Fitting a nanobody to a tomato TF-B3 domain-containing protein

How does a binder grip a surface where charged and oily side chains lie side by side? This site on a TF-B3 domain-containing protein from Solanum lycopersicum mixes arginines and acidic residues with tryptophan, leucine and valine. Covering nonpolar surface generally pays, while taking water away from a charge has a cost unless a suitable partner replaces it.

The target sequence is: GRRKAITCKVRNVHDKYGADIFRSGRATQPKNPYFVAKMRAKMRNQLYVPIDVVRDYKLELPPTMIIRDSVGREFETKVNKWSNGTTWLVGGWRNLCRWNLVEKDDRCICEFVRGKCGRVLYLQIQVLYEGSNSHRNNK

The starting nanobody is: QVQLQESGGGLVQAGGSLRLSCAASGNTFSILSAGWYRQAPGKEREFVAGILDDETEYADSVKGRFTISRDNAKNTVYLQMNSLKPEDTAVYYCAAIFRGLRWRYWGQGTQVTVSS

In silico complex, binder last:
């Protein structure tokens, strides 16, 4: 039978930068909770996790979590919760960005992969490079 | 069109050595970031070694035995594999991100078989 999941994905902040990507088929929309980040200057040092994504999917983020790039390489990152209520990934995020050559205006699809109990196992990252036109079937 | 070609795979006895090469062809785009990955039958592909500028990184299972390097003039990346073990048996793939293209390209893979 159908599992009990959050029944509706609100097309809001966490889907702001992803709609054209998924509509055009440049990437597959994740089946797990996700957000799409558009990289601004200096966002390679820290990644904001939208508060509505955490709230709407009832995510419990540990103080340290694993992020995984598209080729399965894992980075341990800190989860900083700031006094203004925002959540940021630091440390391992910078390393992932560095090894994947993430630059300003690239977009990152950030999917929370959860286990049987709904506990986040890792954050799966797919980088969409700006300036990359058609895909030449190089996956 | 850009292509990556691996070479240097083969059959080797445990304790032996092999050197894999990954050469870019078809165009003269410089390699920015490169890595070696491997996949044994029935297993997921796993990271082996990566190189970015003068920085290298290795999977724990190969540290001290494998060395990644590159020759920018030849647009080629190497993997020196020493003290090979039967568990290193896999198809080894090269992957790279090129300056100006900003997409990850994969080679076709080369078989490495380590006999006991």
């Amino acid at each position: 039978g159908r599992r009990k999941a959050i029944t509706c994905k609100v097309r809001n902040v966490h889907d702001k930068y992803g709609a054209d990507i998924f509509r055009s088929g440049r990437a597959t929309q994740p089946k797990n909770p996700y957000f799409v980040a558009k990289m601004r200057a200096k966002m390679r040092n820290q990644l904001y996790v939208p508060i509505d994504v955490v709230r709407d999917y009832k995510l419990e983020l540990p103080p340290t979590m694993i992020i995984r790039d598209s080729v399965g390489r894992e980075f341990e990152t800190k989860v900083n919760k700031w006094s203004n209520g925002t959540t940021w990934l630091v440390g391992g995020w910078r390393n992932l960005c560095r090894w994947n050559l993430v630059e300003k205006d690239d977009r990152c699809i950030c999917e929370f992969v959860r286990g049987k109990c709904g506990r986040v196992l890792y954050l799966q990252i797919q980088v969409l490079y700006e300036g990359s036109n058609s895909h030449r079937n190089n996956k | 069109q850009v292509q990556l070609q691996e070479s240097g795979g083969g059959l080797v006895q445990a304790g032996g050595s092999l050197r894999l090469s990954c050469a870019a062809s078809g165009n003269t785009f410089s390699i920015l970031s490169a890595g070696w990955y491997r996949q044994a039958p029935g297993k997921e592909r796993e990271f082996v070694a990566g190189i970015l500028d003068d920085e290298t990184e290795y999977a724990d299972s190969v540290k001290g035995r494998f060395t990644i390097s590159r020759d920018n003039a030849k647009n080629t990346v190497y993997l020196q594999m020493n003290s090979l073990k039967p568990e290193d048996t896999a198809v080894y793939y090269c992957a790279a991100i090129f300056r100006g293209l900003r997409w990850r390209y994969w080679g076709q893979g080369t078989q490495v078989t380590v006999s006991s």

All structures and binding outcomes here come from computation, not measurement. Residues are numbered sequentially along each chain, not by an antibody scheme. Each mutant is made from and compared with the parent sequence, meaning the best design so far.

What does E55->D do in the binder's CDR2 loop? It is predicted to be tolerated, with about the same affinity, and the parent sequence stays. Glutamate and aspartate both form a salt bridge with target R98 and rest against target W99, so an acid one carbon shorter apparently still reaches its partners.

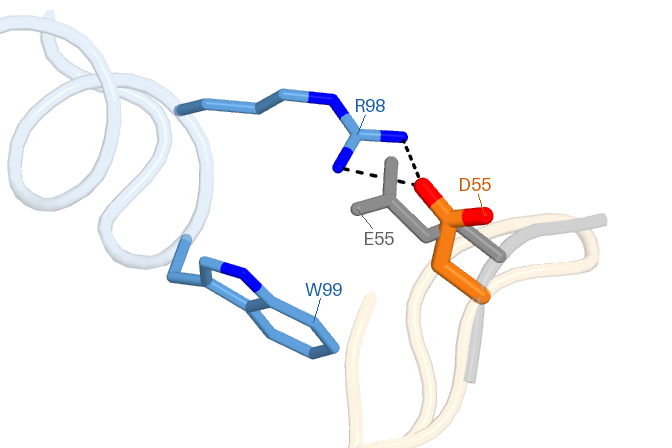
E55->D is shown with the old side chain in gray, the new one in orange, and target R98 and W99 in blue. Here and below, any dashes link polar atoms that lie close in one sampled model; the discussion ignores those that don't recur across predictions.

How does L52->V, also in CDR2, fare? Predicted affinity is far lower, and the swap is dropped. Binder L52 lies against target R98 and W99, whereas the mutant has no reliably modelled position on the target. Valine is shorter and branches closer to the backbone, so it may fail to reach the surface that leucine covers.

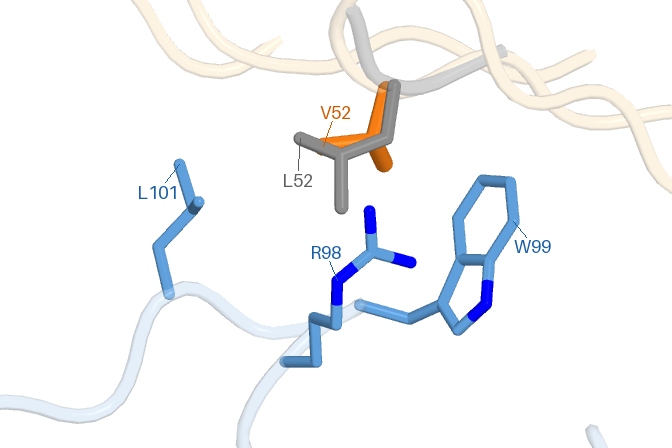
L52->V is laid onto the parent's pose, beside target R98, W99 and L101.

What follows from W103->Q in CDR3? The swap is predicted to be severely damaging and is not kept. Binder W103 leans on target H135, and with glutamine no dependable complex emerges. A flexible polar amide is probably a poor substitute for a broad aromatic face against the histidine ring.

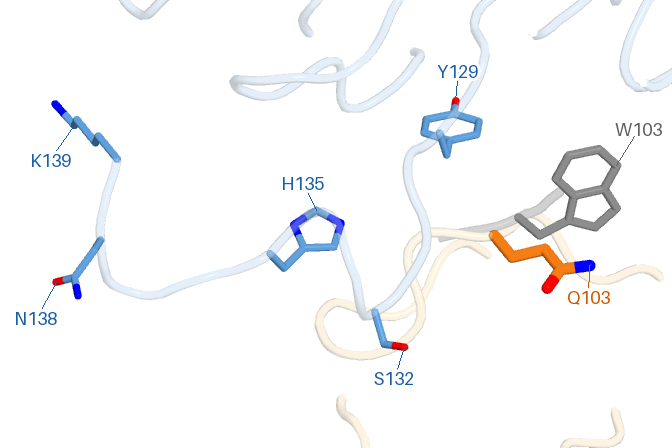
W103->Q appears with target Y129, S132, H135, N138 and K139.

What if G50->R in CDR2 is paired with Y105->L in CDR3? The pair is predicted to diminish binding greatly, so the parent sequence stands. Binder G50 only grazes target W99, and binder Y105 has no consistent target contact. The mutant cannot be placed with confidence. Arginine may be too large for the space at position 50, but losing the tyrosine could also matter.

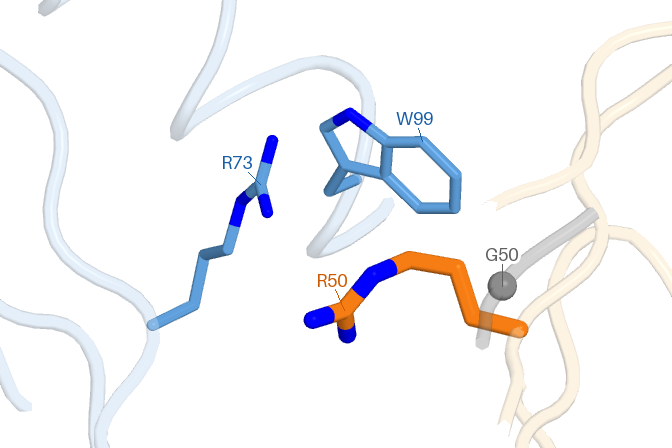
G50->R is drawn with target R73 and W99.

How do L101->G and W103->E act together in the binder's CDR3? They are predicted to be very damaging, and neither is retained. The binder's L101 makes no lasting target contact, while its W103 meets target H135. No clear binding arrangement remains after the swaps. Losing tryptophan could be enough, as the glutamine mutant suggests, though glycine may also loosen the loop.

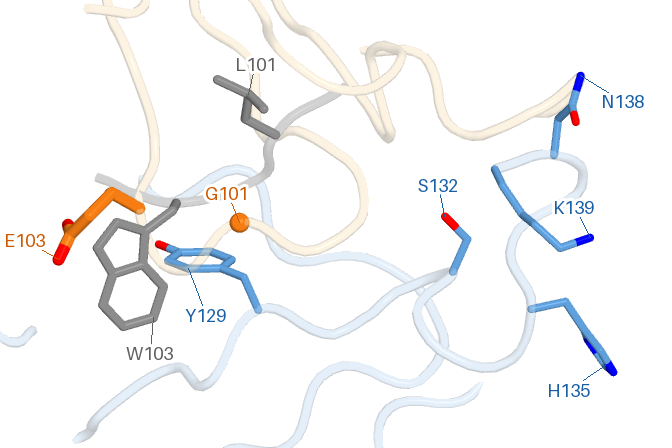
W103->E and L101->G are shown with target Y129, S132, H135, N138 and K139.

What comes of E55->W with E57->A in CDR2? Predicted affinity is much lower, and the mutant is set aside. In the parent, binder E55 and E57 form salt bridges with target R98 and R73 respectively, and both touch target W99. The mutant's placement is uncertain. It removes two charges, adds bulk at one position and strips it from another, and these effects cannot be separated.

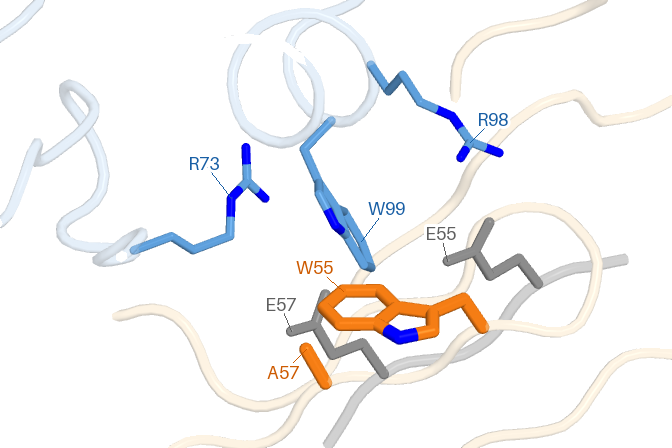
E55->W and E57->A appear with target R73, R98 and W99.

What is the effect of S33->V in CDR1? It is predicted to boost binding, and this mutant becomes the parent sequence. Serine only brushes target W99 and L101, while valine packs against both. Trading a small polar side chain for a branched hydrocarbon probably covers this oily patch more fully.

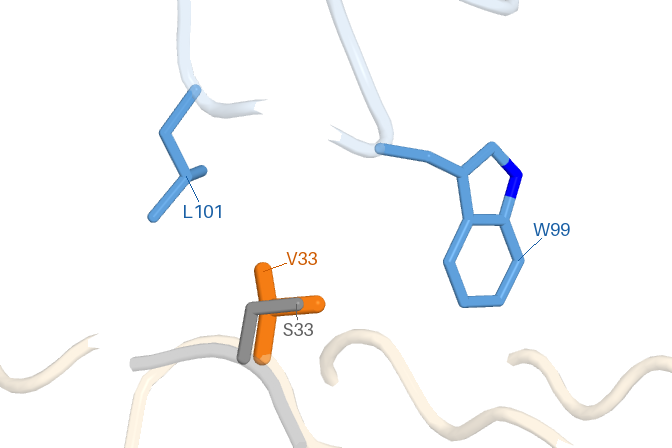
S33->V is drawn beside target W99 and L101.

How does the new parent respond to R104->Q in CDR3? The swap is predicted to be highly damaging and is discarded. In the starting design, binder R104 lies along target V71 and hydrogen bonds to target N100. The mutant yields no trustworthy pose. Glutamine can also form hydrogen bonds, so arginine's reach or charge may be what is missed here.

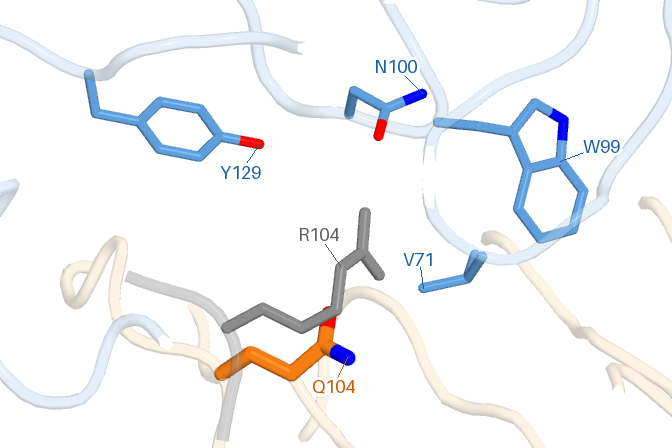
R104->Q is shown with target V71, W99, N100 and Y129.

What about L32->W in CDR1 together with R104->I? Predicted affinity is lower, and the parent sequence is unchanged. Binder W32 contacts target L101 as leucine did, but binder I104 only skims target S70 and V71, without the hydrogen bond to target N100. Elsewhere, binder E57 loses its salt bridge to target R73, binder Y37 gains a hydrogen bond to that arginine, and binder L101 meets target H135. Weaker contact at position 104 may explain the decline, although neither swap is tested alone.

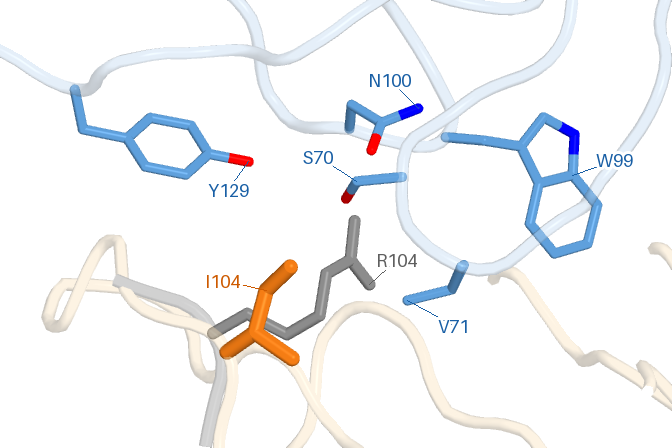
R104->I appears with target S70, V71, W99, N100 and Y129.

What does G50->F do by itself in CDR2? It is predicted to diminish binding sharply, so glycine stays. The glycine's faint contact with target W99 gives way to a complex too uncertain to interpret. Both large side chains tried here accompany large losses, suggesting that there is little room at this position.

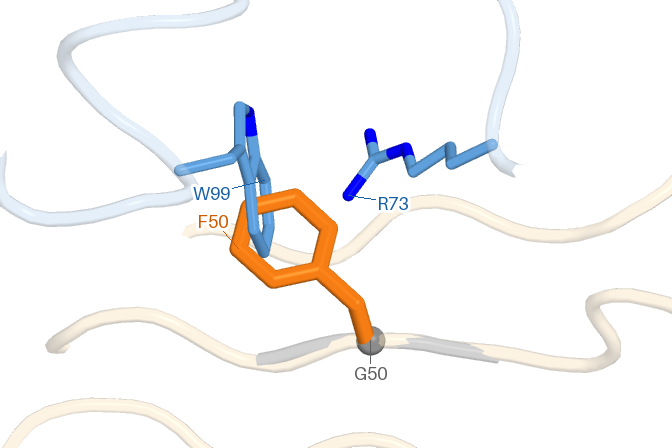
G50->F is superimposed on the parent's pose, with target R73 and W99.

How does E57->A in CDR2 combine with R104->P in CDR3? The combination is predicted to be strongly damaging and is not carried forward. It removes the glutamate that meets target R73 and W99 and the arginine that meets target V71 and N100, leaving no credible docked arrangement. Alanine offers little surface and proline restricts the backbone, so either could contribute.

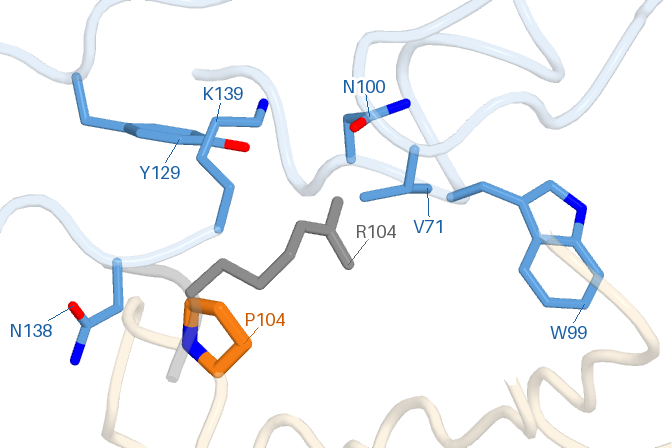
R104->P is drawn with target V71, W99, N100, Y129, N138 and K139.

What happens with E57->L alone? It is predicted to be advantageous and joins V33 in the parent sequence. Leucine gives up the salt bridge to target R73 but packs against that residue, keeps contact with target W99 and reaches target F75. Nonpolar coverage seems to be worth more here than the charge pair. The gain comes even though binder R104 now sits near the like charge of target R73, binder V33 loses contact with target L101, and binder R102 loses its packing against target E103 and its hydrogen bond to the target L101 backbone.

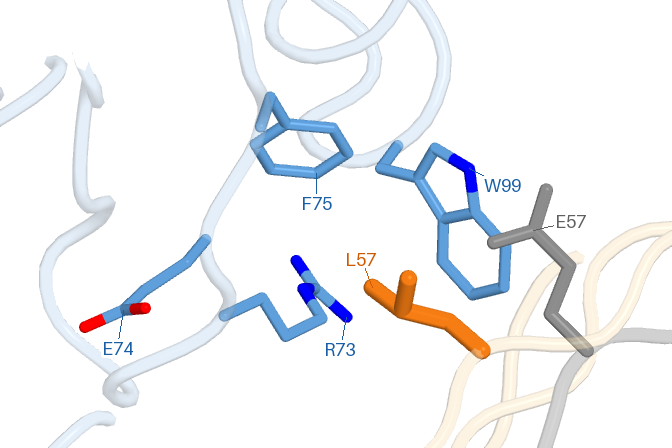
E57->L is shown with target R73, E74, F75 and W99.

Where does I51->R in CDR2 lead? It is predicted to be tolerated, with no clear change, and is not adopted. Both residues make only glancing contact with target W99, which may be why such different chemistry matters so little.

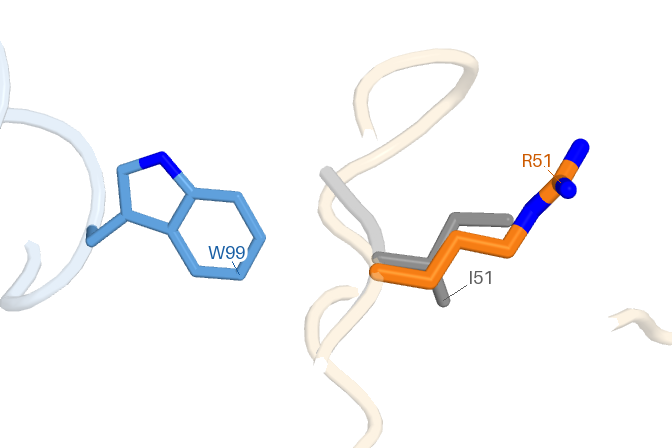
I51->R appears beside target W99.

What results from L32->K in CDR1 with I97->V in CDR3? Predicted affinity is higher, and both swaps enter the parent sequence. Both positions touch target L101 before and after, lysine presumably through its hydrocarbon stem, so their own contacts do not explain the gain. Binder R102, however, recovers its hydrogen bond to the target L101 backbone and gains packing and a salt bridge with target E103. The pair may let CDR3 settle more favorably, but neither swap can be credited alone.

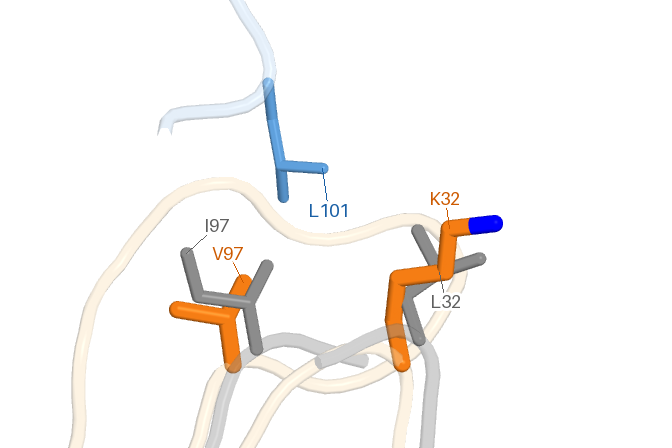
I97->V and L32->K are drawn with target L101.

What do V33->G in CDR1 and L52->V in CDR2 do together? They are predicted to diminish binding drastically, and both are rejected. Binder V33 and L52 both press against target W99, with L52 also meeting target R98, while the mutant finds no well-defined pose. Both swaps probably uncover the tryptophan, but L52->V alone is very damaging in the starting design, so glycine's share is unknown.

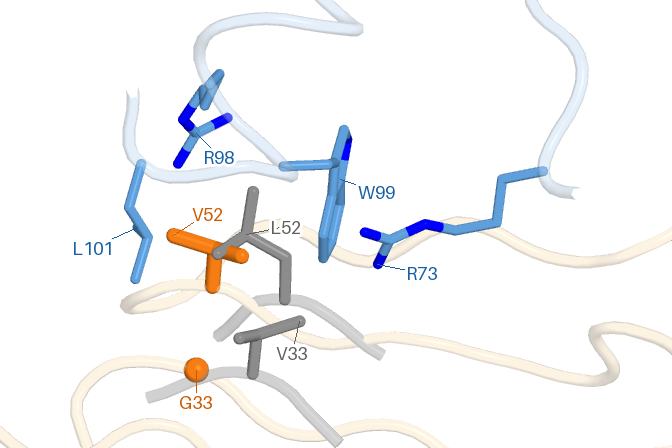
L52->V and V33->G are shown with target R73, R98, W99 and L101.

The best design carries L32->K, S33->V, E57->L and I97->V, with a confidently modelled interface and far higher predicted affinity than the start. Its sequence is: QVQLQESGGGLVQAGGSLRLSCAASGNTFSIKVAGWYRQAPGKEREFVAGILDDETLYADSVKGRFTISRDNAKNTVYLQMNSLKPEDTAVYYCAAVFRGLRWRYWGQGTQVTVSS

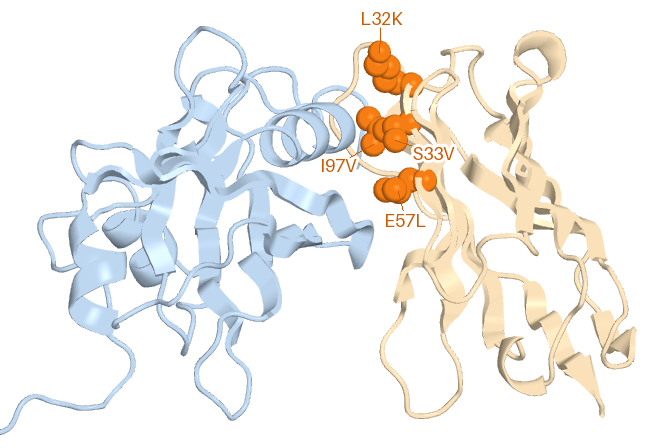
The whole final complex shows the target in pale blue, the binder in pale orange, and side chains that differ from the start as orange spheres.

The predictions favor a binder that surrounds target W99 with nonpolar side chains: valine at 33 and leucines at 52 and 57. Beside them, an acid of either length at binder position 55 pairs with target R98. Binder K32 and V97 cover target L101, while framework Y37 and F47 rest on the target stretch from V71 to R73. In CDR3, the favored design keeps R102 against target E103 and D106, and the aromatic W103 against target H135 and N138. Binder positions 37, 47 and 102 are never varied, so their value is inferred from contacts alone.

The predictions also favor keeping binder R104, although its final proximity to target R73 does not explain why. They disfavor bulk at binder position 50, shortening leucine 52 to valine, and replacing tryptophan 103 with a polar side chain.